Side-chain swaps in a minibinder against an Actinomycetota transcriptional repressor

The starting design, a 94-residue minibinder, lay with its first and third helices against a transcriptional repressor from Actinomycetota. All structures and binding effects described here were predicted by computation, and none was measured.

Target sequence: MSSAELLRDRHLRVTAARVAVLEVLAGRSHLTTEQVALAVRARIGTVSMQAVYHMLDSLTAAGLLRRVALGGAAVRYERRVGDNHHHAVCRSCGDVTDVDCASDERPCGTPPDPQGYQIDEAEVIFWGTCPQCLASRAVPTTTKGLS

Starting binder sequence: HYYEELERLMKEAEKVIEKNVDFVDELAEGEKKKKDSKKNLKEAEILAKELKKDYKKLEKFKDIKSKDFKDLMEDLKDAIKNAEDIVKRLKAAQ

Structure prediction before any mutation:
Amino acid sequence: MSSAELLRDRHLRVTAARVAVLEVLAGRSHLTTEQVALAVRARIGTVSMQAVYHMLDSLTAAGLLRRVALGGAAVRYERRVGDNHHHAVCRSCGDVTDVDCASDERPCGTPPDPQGYQIDEAEVIFWGTCPQCLASRAVPTTTKGLS
Amino acid sequence: HYYEELERLMKEAEKVIEKNVDFVDELAEGEKKKKDSKKNLKEAEILAKELKKDYKKLEKFKDIKSKDFKDLMEDLKDAIKNAEDIVKRLKAAQ
Repeated sequence: MSSAELLRDRHLRVTAARVAVLEVLAGRSHLTTEQVALAVRARIGTVSMQAVYHMLDSLTAAGLLRRVALGGAAVRYERRVGDNHHHAVCRSCGDVTDVDCASDERPCGTPPDPQGYQIDEAEVIFWGTCPQCLASRAVPTTTKGLS
Repeated sequence: HYYEELERLMKEAEKVIEKNVDFVDELAEGEKKKKDSKKNLKEAEILAKELKKDYKKLEKFKDIKSKDFKDLMEDLKDAIKNAEDIVKRLKAAQ
């Protein structure tokens, strides 16, 4: 479905700005509000931060975006919704990577005792060190002899 | 009649907003092959003028407490700012 068709399907007005938000996030995941604004401006020109905040809120409420909260860091957005995936975050550089659930079970990783809840979603954040940061720290090359 | 007029003007404005979407898409696709720069500028100016005209017609209903009306007015305001920016950029490229 095109971005315009997705908007109409969710009863949202088709505007150049809303289409631009959807197109930007189709190409890049895990963008902050500021990063979305920059990319939208590069695509279509002038858009206010207020408009970007409102669009991100309405598109998320319509189920077209997912808001990703990573603790004290700025909220990020993505177009992967309802597909049972999680995130890995690098403590060293802040890199965010999608991680699929190891099983087709929904929700992923249901607790053994749900405490009487009917659980419909699990959100998991895996904290660690990304490959780039591991490579940077794994080889102490103070030497000099050979590189 | 009052609400019938409002509904008609809102639908008119929505059509112009979608025409703006089509224009922005066409401009982005044809940017590298812009041999019709004067025609594109004229179309951008007409579209910006149409958006502003619809905004003014709807402004007299500003006391309406409808969320849909308020949302449309914000969408029009944003579209006008974007359309004015496009006109400015196309003029600079003349």

On the binder's first helix, Glu14 and Glu18 formed salt bridges with target Arg13 and Arg8, while Ile17, Val21 and Val24 covered target Val14, Thr15, Ala16 and Ile44. On the third helix, Asp68, Leu72 and Asp75 gathered around target Arg13, and Asp75 also paired with target Arg18. Further along, Asn82 and Asp85 hydrogen-bonded to the target backbone at Ile44 and Thr46. Each candidate was made from and compared with the template, the best design so far, which was initially the starting design.

The first candidate swapped glutamate 18 to leucine and aspartate 78 to phenylalanine, and was predicted to weaken binding greatly. No reliable pose emerged. Leucine could not replace the salt bridge from Glu18 to target Arg8, and phenylalanine added bulk where Asp78 had only grazed target Ala51. Either could have been responsible.

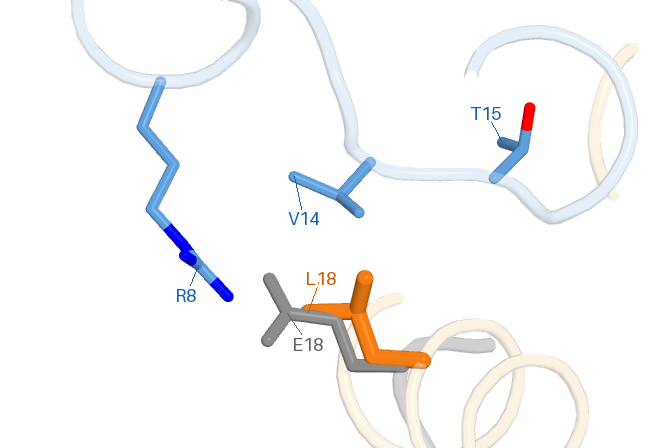
Glutamate 18 to leucine, overlaid on the template pose near target Arg8, Val14 and Thr15, with the old side chain gray, the new one orange and target residues blue. Dashes in these pictures mark polar contacts in a single prediction; the text follows the consensus of the predictions, so the two can differ.

Swapping glutamate 14 to aspartate and aspartate 68 to serine was expected to reduce affinity sharply. Both original residues had formed salt bridges with target Arg13. The binder shifted, leaving Asp14 without a steady partner and Ser68 hydrogen-bonded to target Asp95, and its contacts from Val24 to target Ile44 and from Asp85 to the target Thr46 backbone disappeared. Disturbing both acids together may have loosened the hold on Arg13.

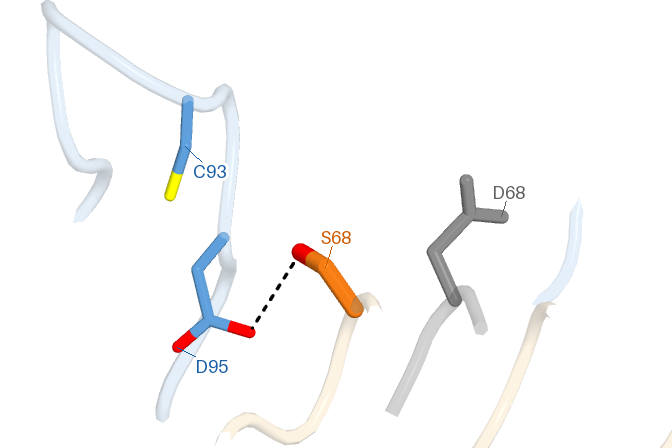
Aspartate 68 to serine near target Cys93 and Asp95, with the old binder overlaid on the new pose.

Aspartate 75 to asparagine, with aspartate 85 to asparagine, was expected to hurt badly. The binder could not be placed with confidence. Asparagine keeps the size of aspartate but drops the charge, so the likely costs were the salt bridges from Asp75 to target Arg13 and Arg18 and a poorer hydrogen-bond acceptor at target Thr46.

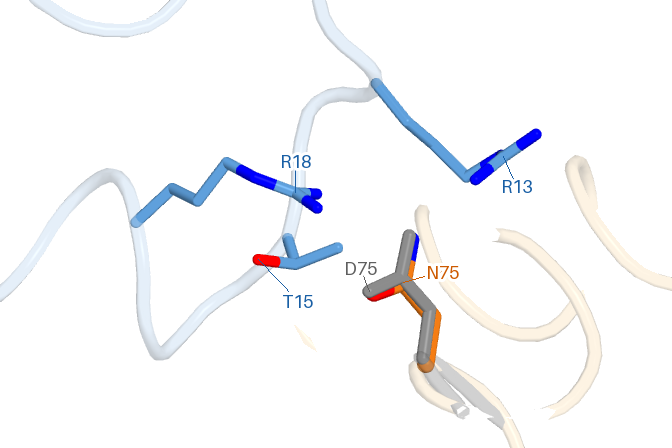
Aspartate 75 to asparagine, overlaid on the template pose near target Arg13, Thr15 and Arg18.

The next candidate changed aspartate 68 to tyrosine and aspartate 75 to glutamate, and predicted binding was far weaker. Its pose was uncertain. Tyrosine removed an acid beside target Arg13, while glutamate kept its charge but may have been too long to sit between target Arg13 and Arg18.

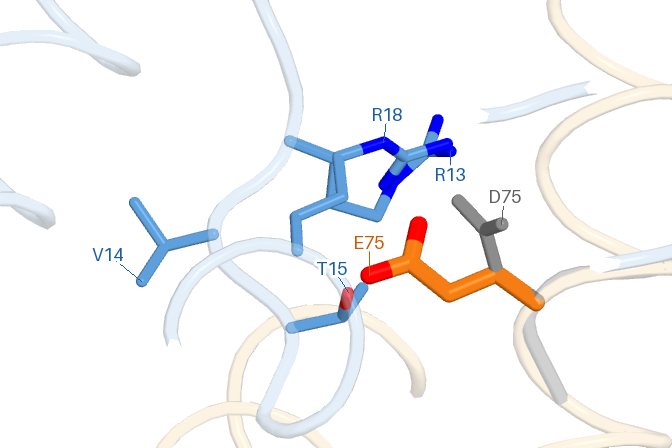
Aspartate 75 to glutamate, overlaid on the template pose near target Arg13, Val14, Thr15 and Arg18.

Glutamate 18 to arginine, paired with leucine 72 to alanine, was expected to reduce affinity severely. No dependable complex formed. The first swap put a positive charge opposite target Arg8, probably turning attraction into repulsion, and the second trimmed a side chain that had rested on target Arg13.

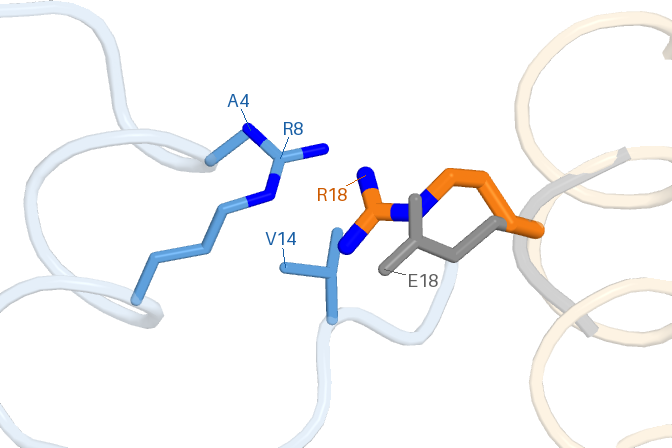
Glutamate 18 to arginine, overlaid on the template pose near target Ala4, Arg8 and Val14.

With aspartate 85 to asparagine and arginine 89 to leucine, binding was predicted to weaken markedly. The placement was again unreliable. Arg89 had only brushed target Ile44 and Gly45, so the hydrogen bond from Asp85 to the target Thr46 backbone was the more obvious suspect, although neither swap was tried alone.

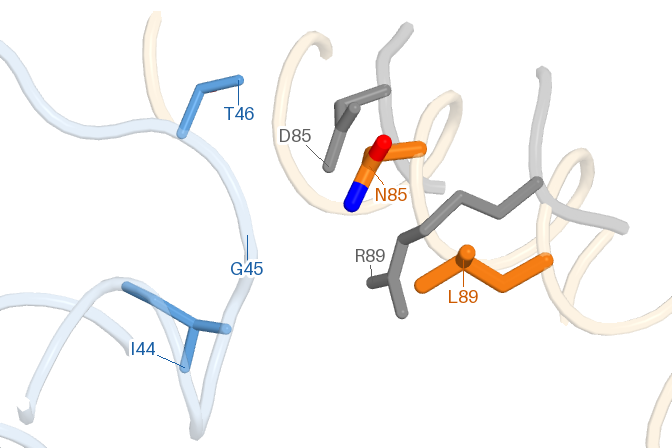
Aspartate 85 to asparagine and arginine 89 to leucine near target Ile44, Gly45 and Thr46.

Swapping valine 21 to isoleucine and aspartate 68 to asparagine was expected to hurt considerably. No convincing pose was found. Val21 already fitted against target Val14, Thr15 and Ala16, where an extra carbon may have caused crowding, and asparagine gave up a salt bridge to target Arg13.

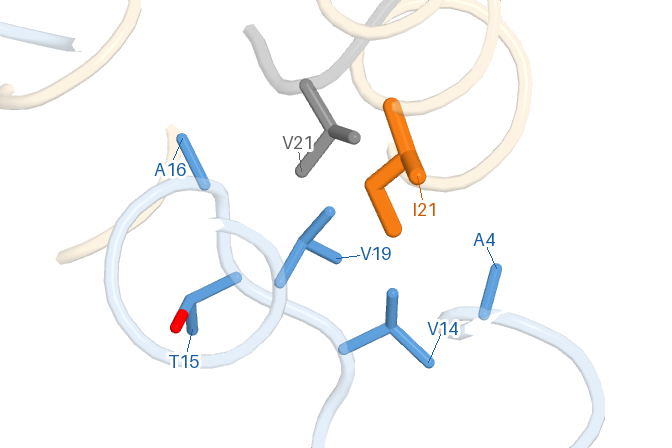
Valine 21 to isoleucine near target Val14, Thr15, Ala16 and Val19.

Glutamate 14 to arginine, with glutamate 18 to glutamine, was predicted to weaken binding greatly. The binder had no well-defined position. The acids that had paired with target Arg13 and Arg8 were both gone, and the new arginine would likely repel target Arg13. The starting design was still the template.

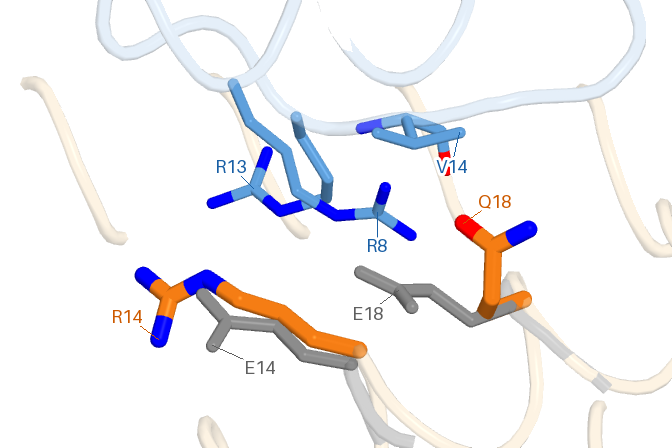
Glutamate 14 to arginine and glutamate 18 to glutamine, overlaid on the template pose near target Arg8, Arg13 and Val14.

Glutamate 14 to aspartate, with alanine 28 to tyrosine, was expected to enhance affinity. The shorter Asp14 kept the salt bridge to target Arg13 but no longer packed against it, and the bridge from Asp68 lapsed. Ala28 had lacked a steady partner, whereas Tyr28 lay against target Arg43. Aromatic rings pack well on arginine, so this contact plausibly outweighed the losses, though it was not tested separately. This candidate became the template.

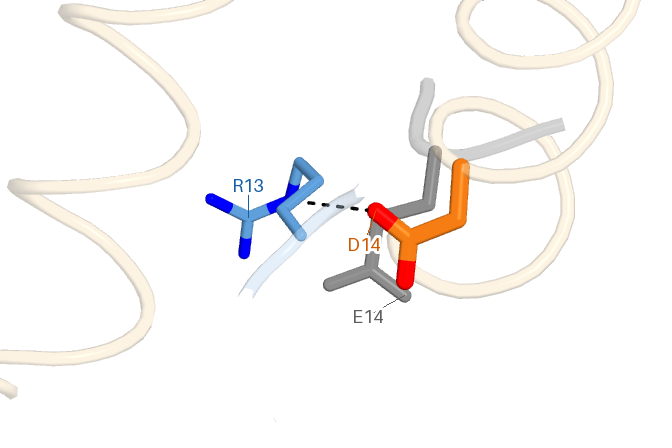
Glutamate 14 to aspartate beside target Arg13.

Swapping aspartate 25 to glutamate and leucine 72 to alanine was predicted to leave binding about the same. Either acid at position 25 only skimmed target Val19. Ala72 lost most of the packing on target Arg13, while Asp68 regained its salt bridge there, perhaps in compensation. This tolerance of alanine cast suspicion on the charge reversal at binder position 18 in the earlier pairing. The template was kept.

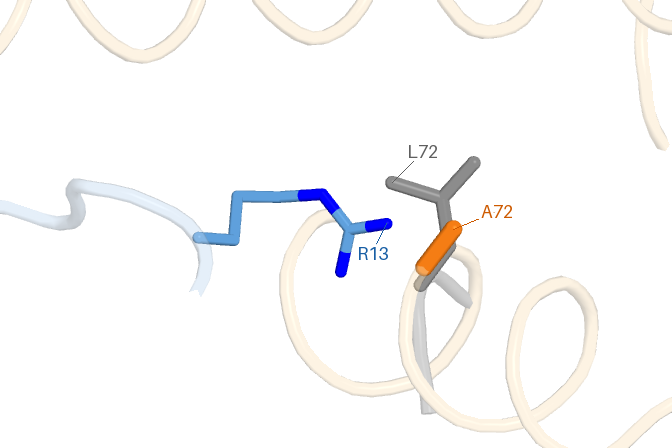
Leucine 72 to alanine beside target Arg13.

Valine 24 to histidine, with isoleucine 86 to valine, was expected to reduce affinity. His24 met target Ala16 and Ile44 as valine had, and position 86 stayed at the fringe of Ile44, so the contacts did not explain the decline. A polar ring may simply suit that nonpolar patch less well.

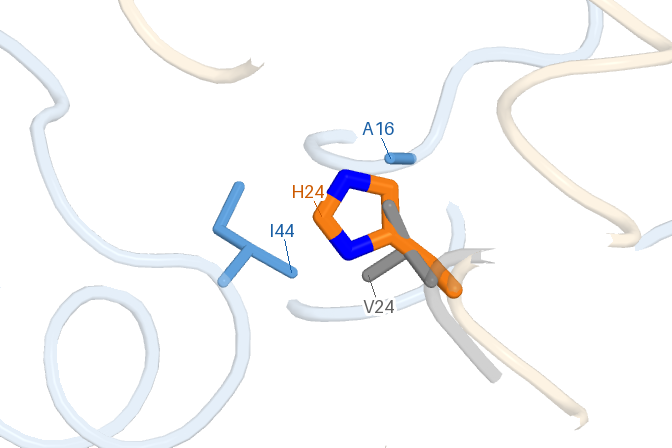
Valine 24 to histidine near target Ala16 and Ile44.

Returning aspartate 14 to glutamate while changing tyrosine 28 to glutamine was expected to hurt. Glu14 kept the salt bridge to target Arg13 and recovered its packing. Gln28, however, traded the ring's contact with target Arg43 for a hydrogen bond to that residue's backbone, and Val24 lost touch with target Ile44. The pattern suggested that the ring was worth more than the hydrogen bond.

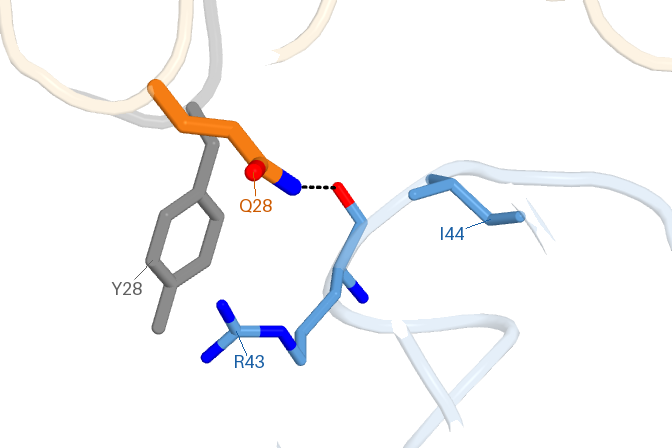
Tyrosine 28 to glutamine near target Arg43 and Ile44.

For glutamate 18 to aspartate with leucine 72 to valine, predicted affinity fell steeply. No trustworthy pose remained. Aspartate kept the charge but may have been too short to reach target Arg8 while covering target Val14. Since alanine had been tolerated at position 72, lost bulk there was a less likely cause, although branched valine is also less comfortable in a helix.

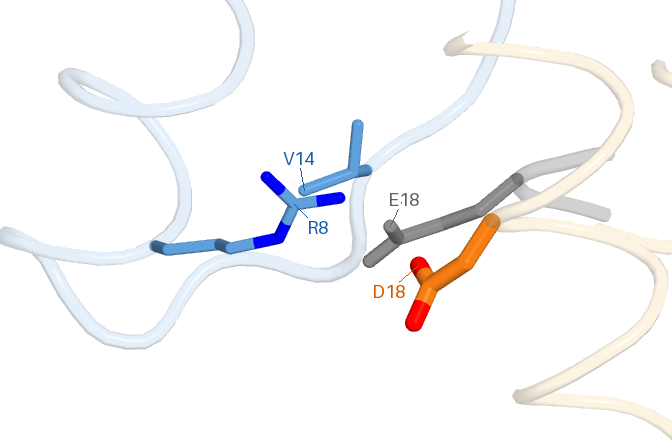
Glutamate 18 to aspartate near target Arg8 and Val14.

Glutamate 18 to glutamine, with tyrosine 28 to aspartate, was predicted to weaken binding drastically. The binder's placement was unresolved. Glutamine preserved the length but not the charge facing target Arg8, and aspartate removed the ring from target Arg43. An acid near that arginine was evidently not enough to rescue the pair.

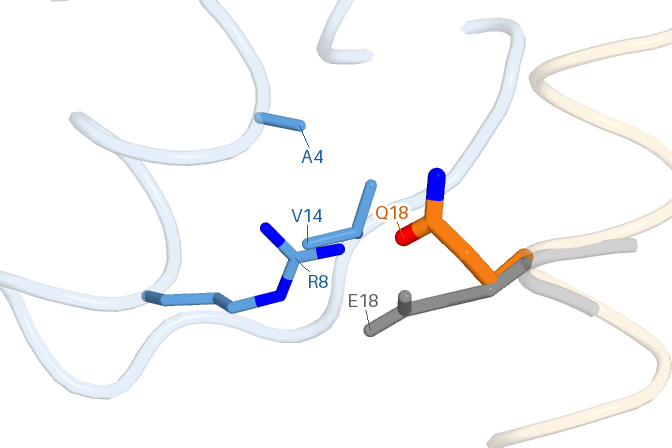
Glutamate 18 to glutamine, overlaid on the template pose near target Ala4, Arg8 and Val14.

Swapping valine 21 to methionine and asparagine 82 to alanine was expected to reduce affinity greatly. This candidate also lacked a reliable pose. Methionine may have overfilled the space against target Val14, Thr15 and Ala16, and alanine could not make the hydrogen bonds that Asn82 formed in this template with the backbone of target Ile44 and Thr46.

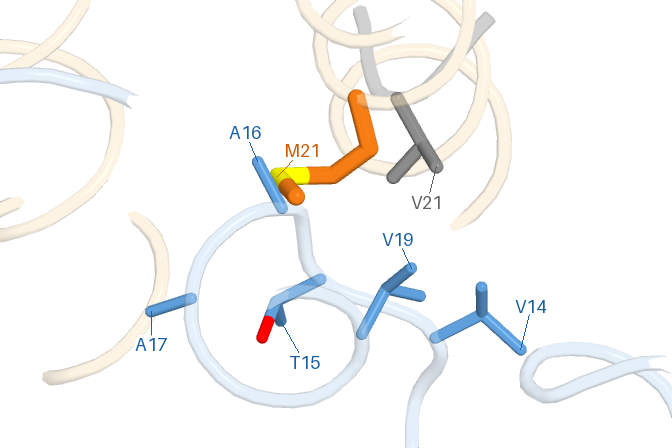
Valine 21 to methionine, overlaid on the template pose near target Val14, Thr15, Ala16 and Val19.

Isoleucine 17 to leucine, with valine 21 to alanine, was predicted to strengthen binding. Leu17 kept the contact with target Thr15 and extended to target Arg13, while Ala21 stayed on Thr15 and Ala16 but let go of Val14. Elsewhere, Asp25 gained a salt bridge to target Arg43, and Asp68 restored its own to Arg13. The smaller residue at position 21 may have let the helix settle closer, but the credit belonged to the pair. This candidate became the template.

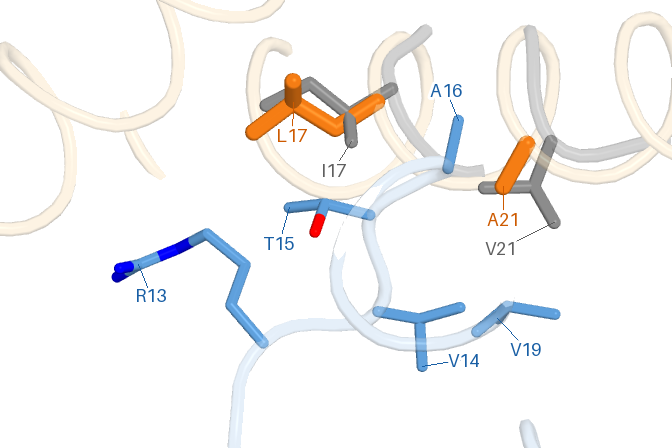
Isoleucine 17 to leucine and valine 21 to alanine near target Arg13, Val14, Thr15 and Ala16.

Leucine 72 to lysine, with arginine 89 to serine, was expected to hurt severely. No confident placement was obtained. Lysine brought a positive charge to the spot where leucine had packed on target Arg13, a likely source of repulsion. Arg89 had made only a glancing contact with target Ile44, though its loss could not be ruled out as a cause.

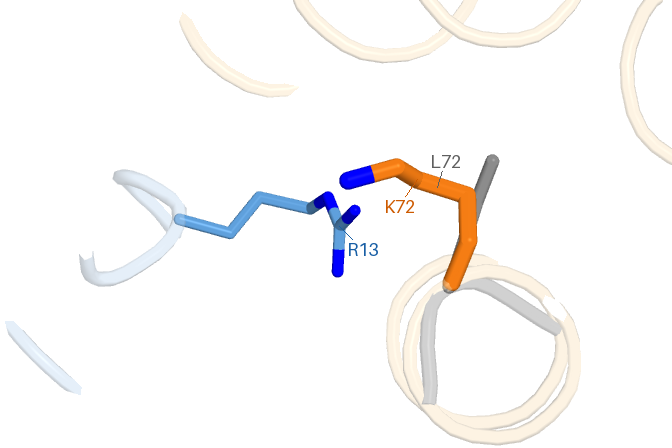
Leucine 72 to lysine, overlaid on the template pose beside target Arg13.

Glutamate 29 to tyrosine, with asparagine 82 to threonine, was predicted to weaken binding. Glu29 had had no steady partner, whereas Tyr29 packed against target Glu23 and Arg43 and hydrogen-bonded to the latter. Ala21 also gained contact with target Val14. Thr82 kept the hydrogen bond to the target Thr46 backbone but only packed against Ile44, and that lost backbone bond may have outweighed the additions. The template was kept.

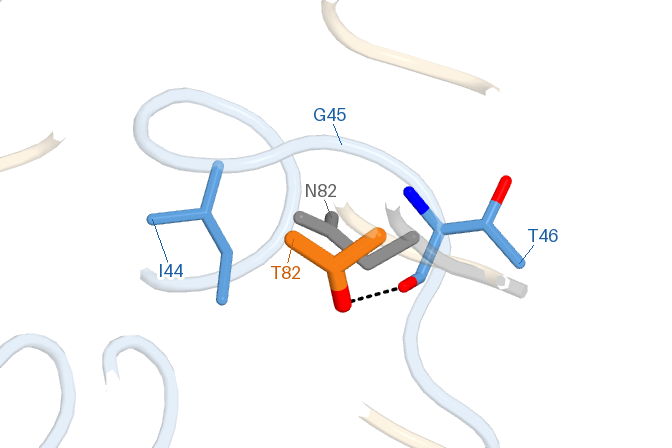
Asparagine 82 to threonine near target Ile44, Gly45 and Thr46.

The best design overall therefore carried four swaps: glutamate 14 to aspartate, isoleucine 17 to leucine, valine 21 to alanine and alanine 28 to tyrosine. Its interface was modelled with confidence, and it was predicted to bind more strongly than the starting design.

Final binder sequence: HYYEELERLMKEADKVLEKNADFVDELYEGEKKKKDSKKNLKEAEILAKELKKDYKKLEKFKDIKSKDFKDLMEDLKDAIKNAEDIVKRLKAAQ

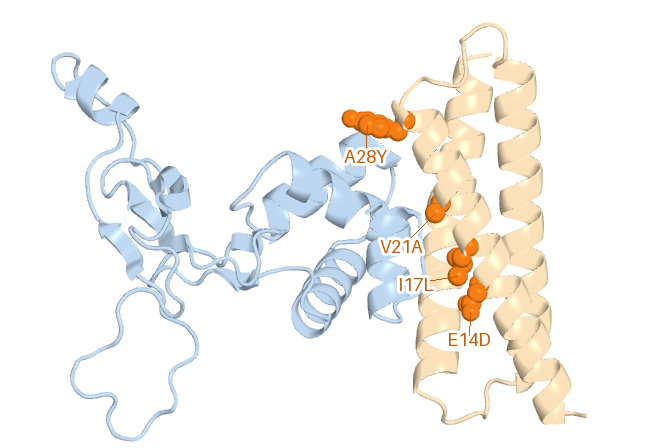
The final complex, with the target pale blue, the binder pale orange and the side chains that differ from the start as orange spheres.

Taken together, the predictions favored a binder that met this target's arginines with well-placed acids: Glu18 for target Arg8, Asp75 for target Arg13 and Arg18, and Asp14 and Asp68 for Arg13. Length appeared to matter alongside charge, since every candidate that altered Glu18 or Asp75 fared far worse, even when an acid was retained. Target Arg43 was best served by a ring at binder position 28, supported by Asp25.

The predictions also favored compact nonpolar packing, with Leu17 and a small Ala21 over target Thr15 and Ala16, and Val24 against target Ala16 and Ile44. Binder position 72 accepted leucine or alanine, while Asn82 and Asp85 supplied hydrogen bonds to the target backbone at Ile44 and Thr46. Because swaps always came in pairs, these preferences remained inferences. The changes to avoid appeared to be positive charge at binder positions 14, 18 or 72, removal of the acids facing the arginines, anything larger than valine at 21, a polar ring at 24, and loss of the backbone hydrogen bonds from 82 and 85.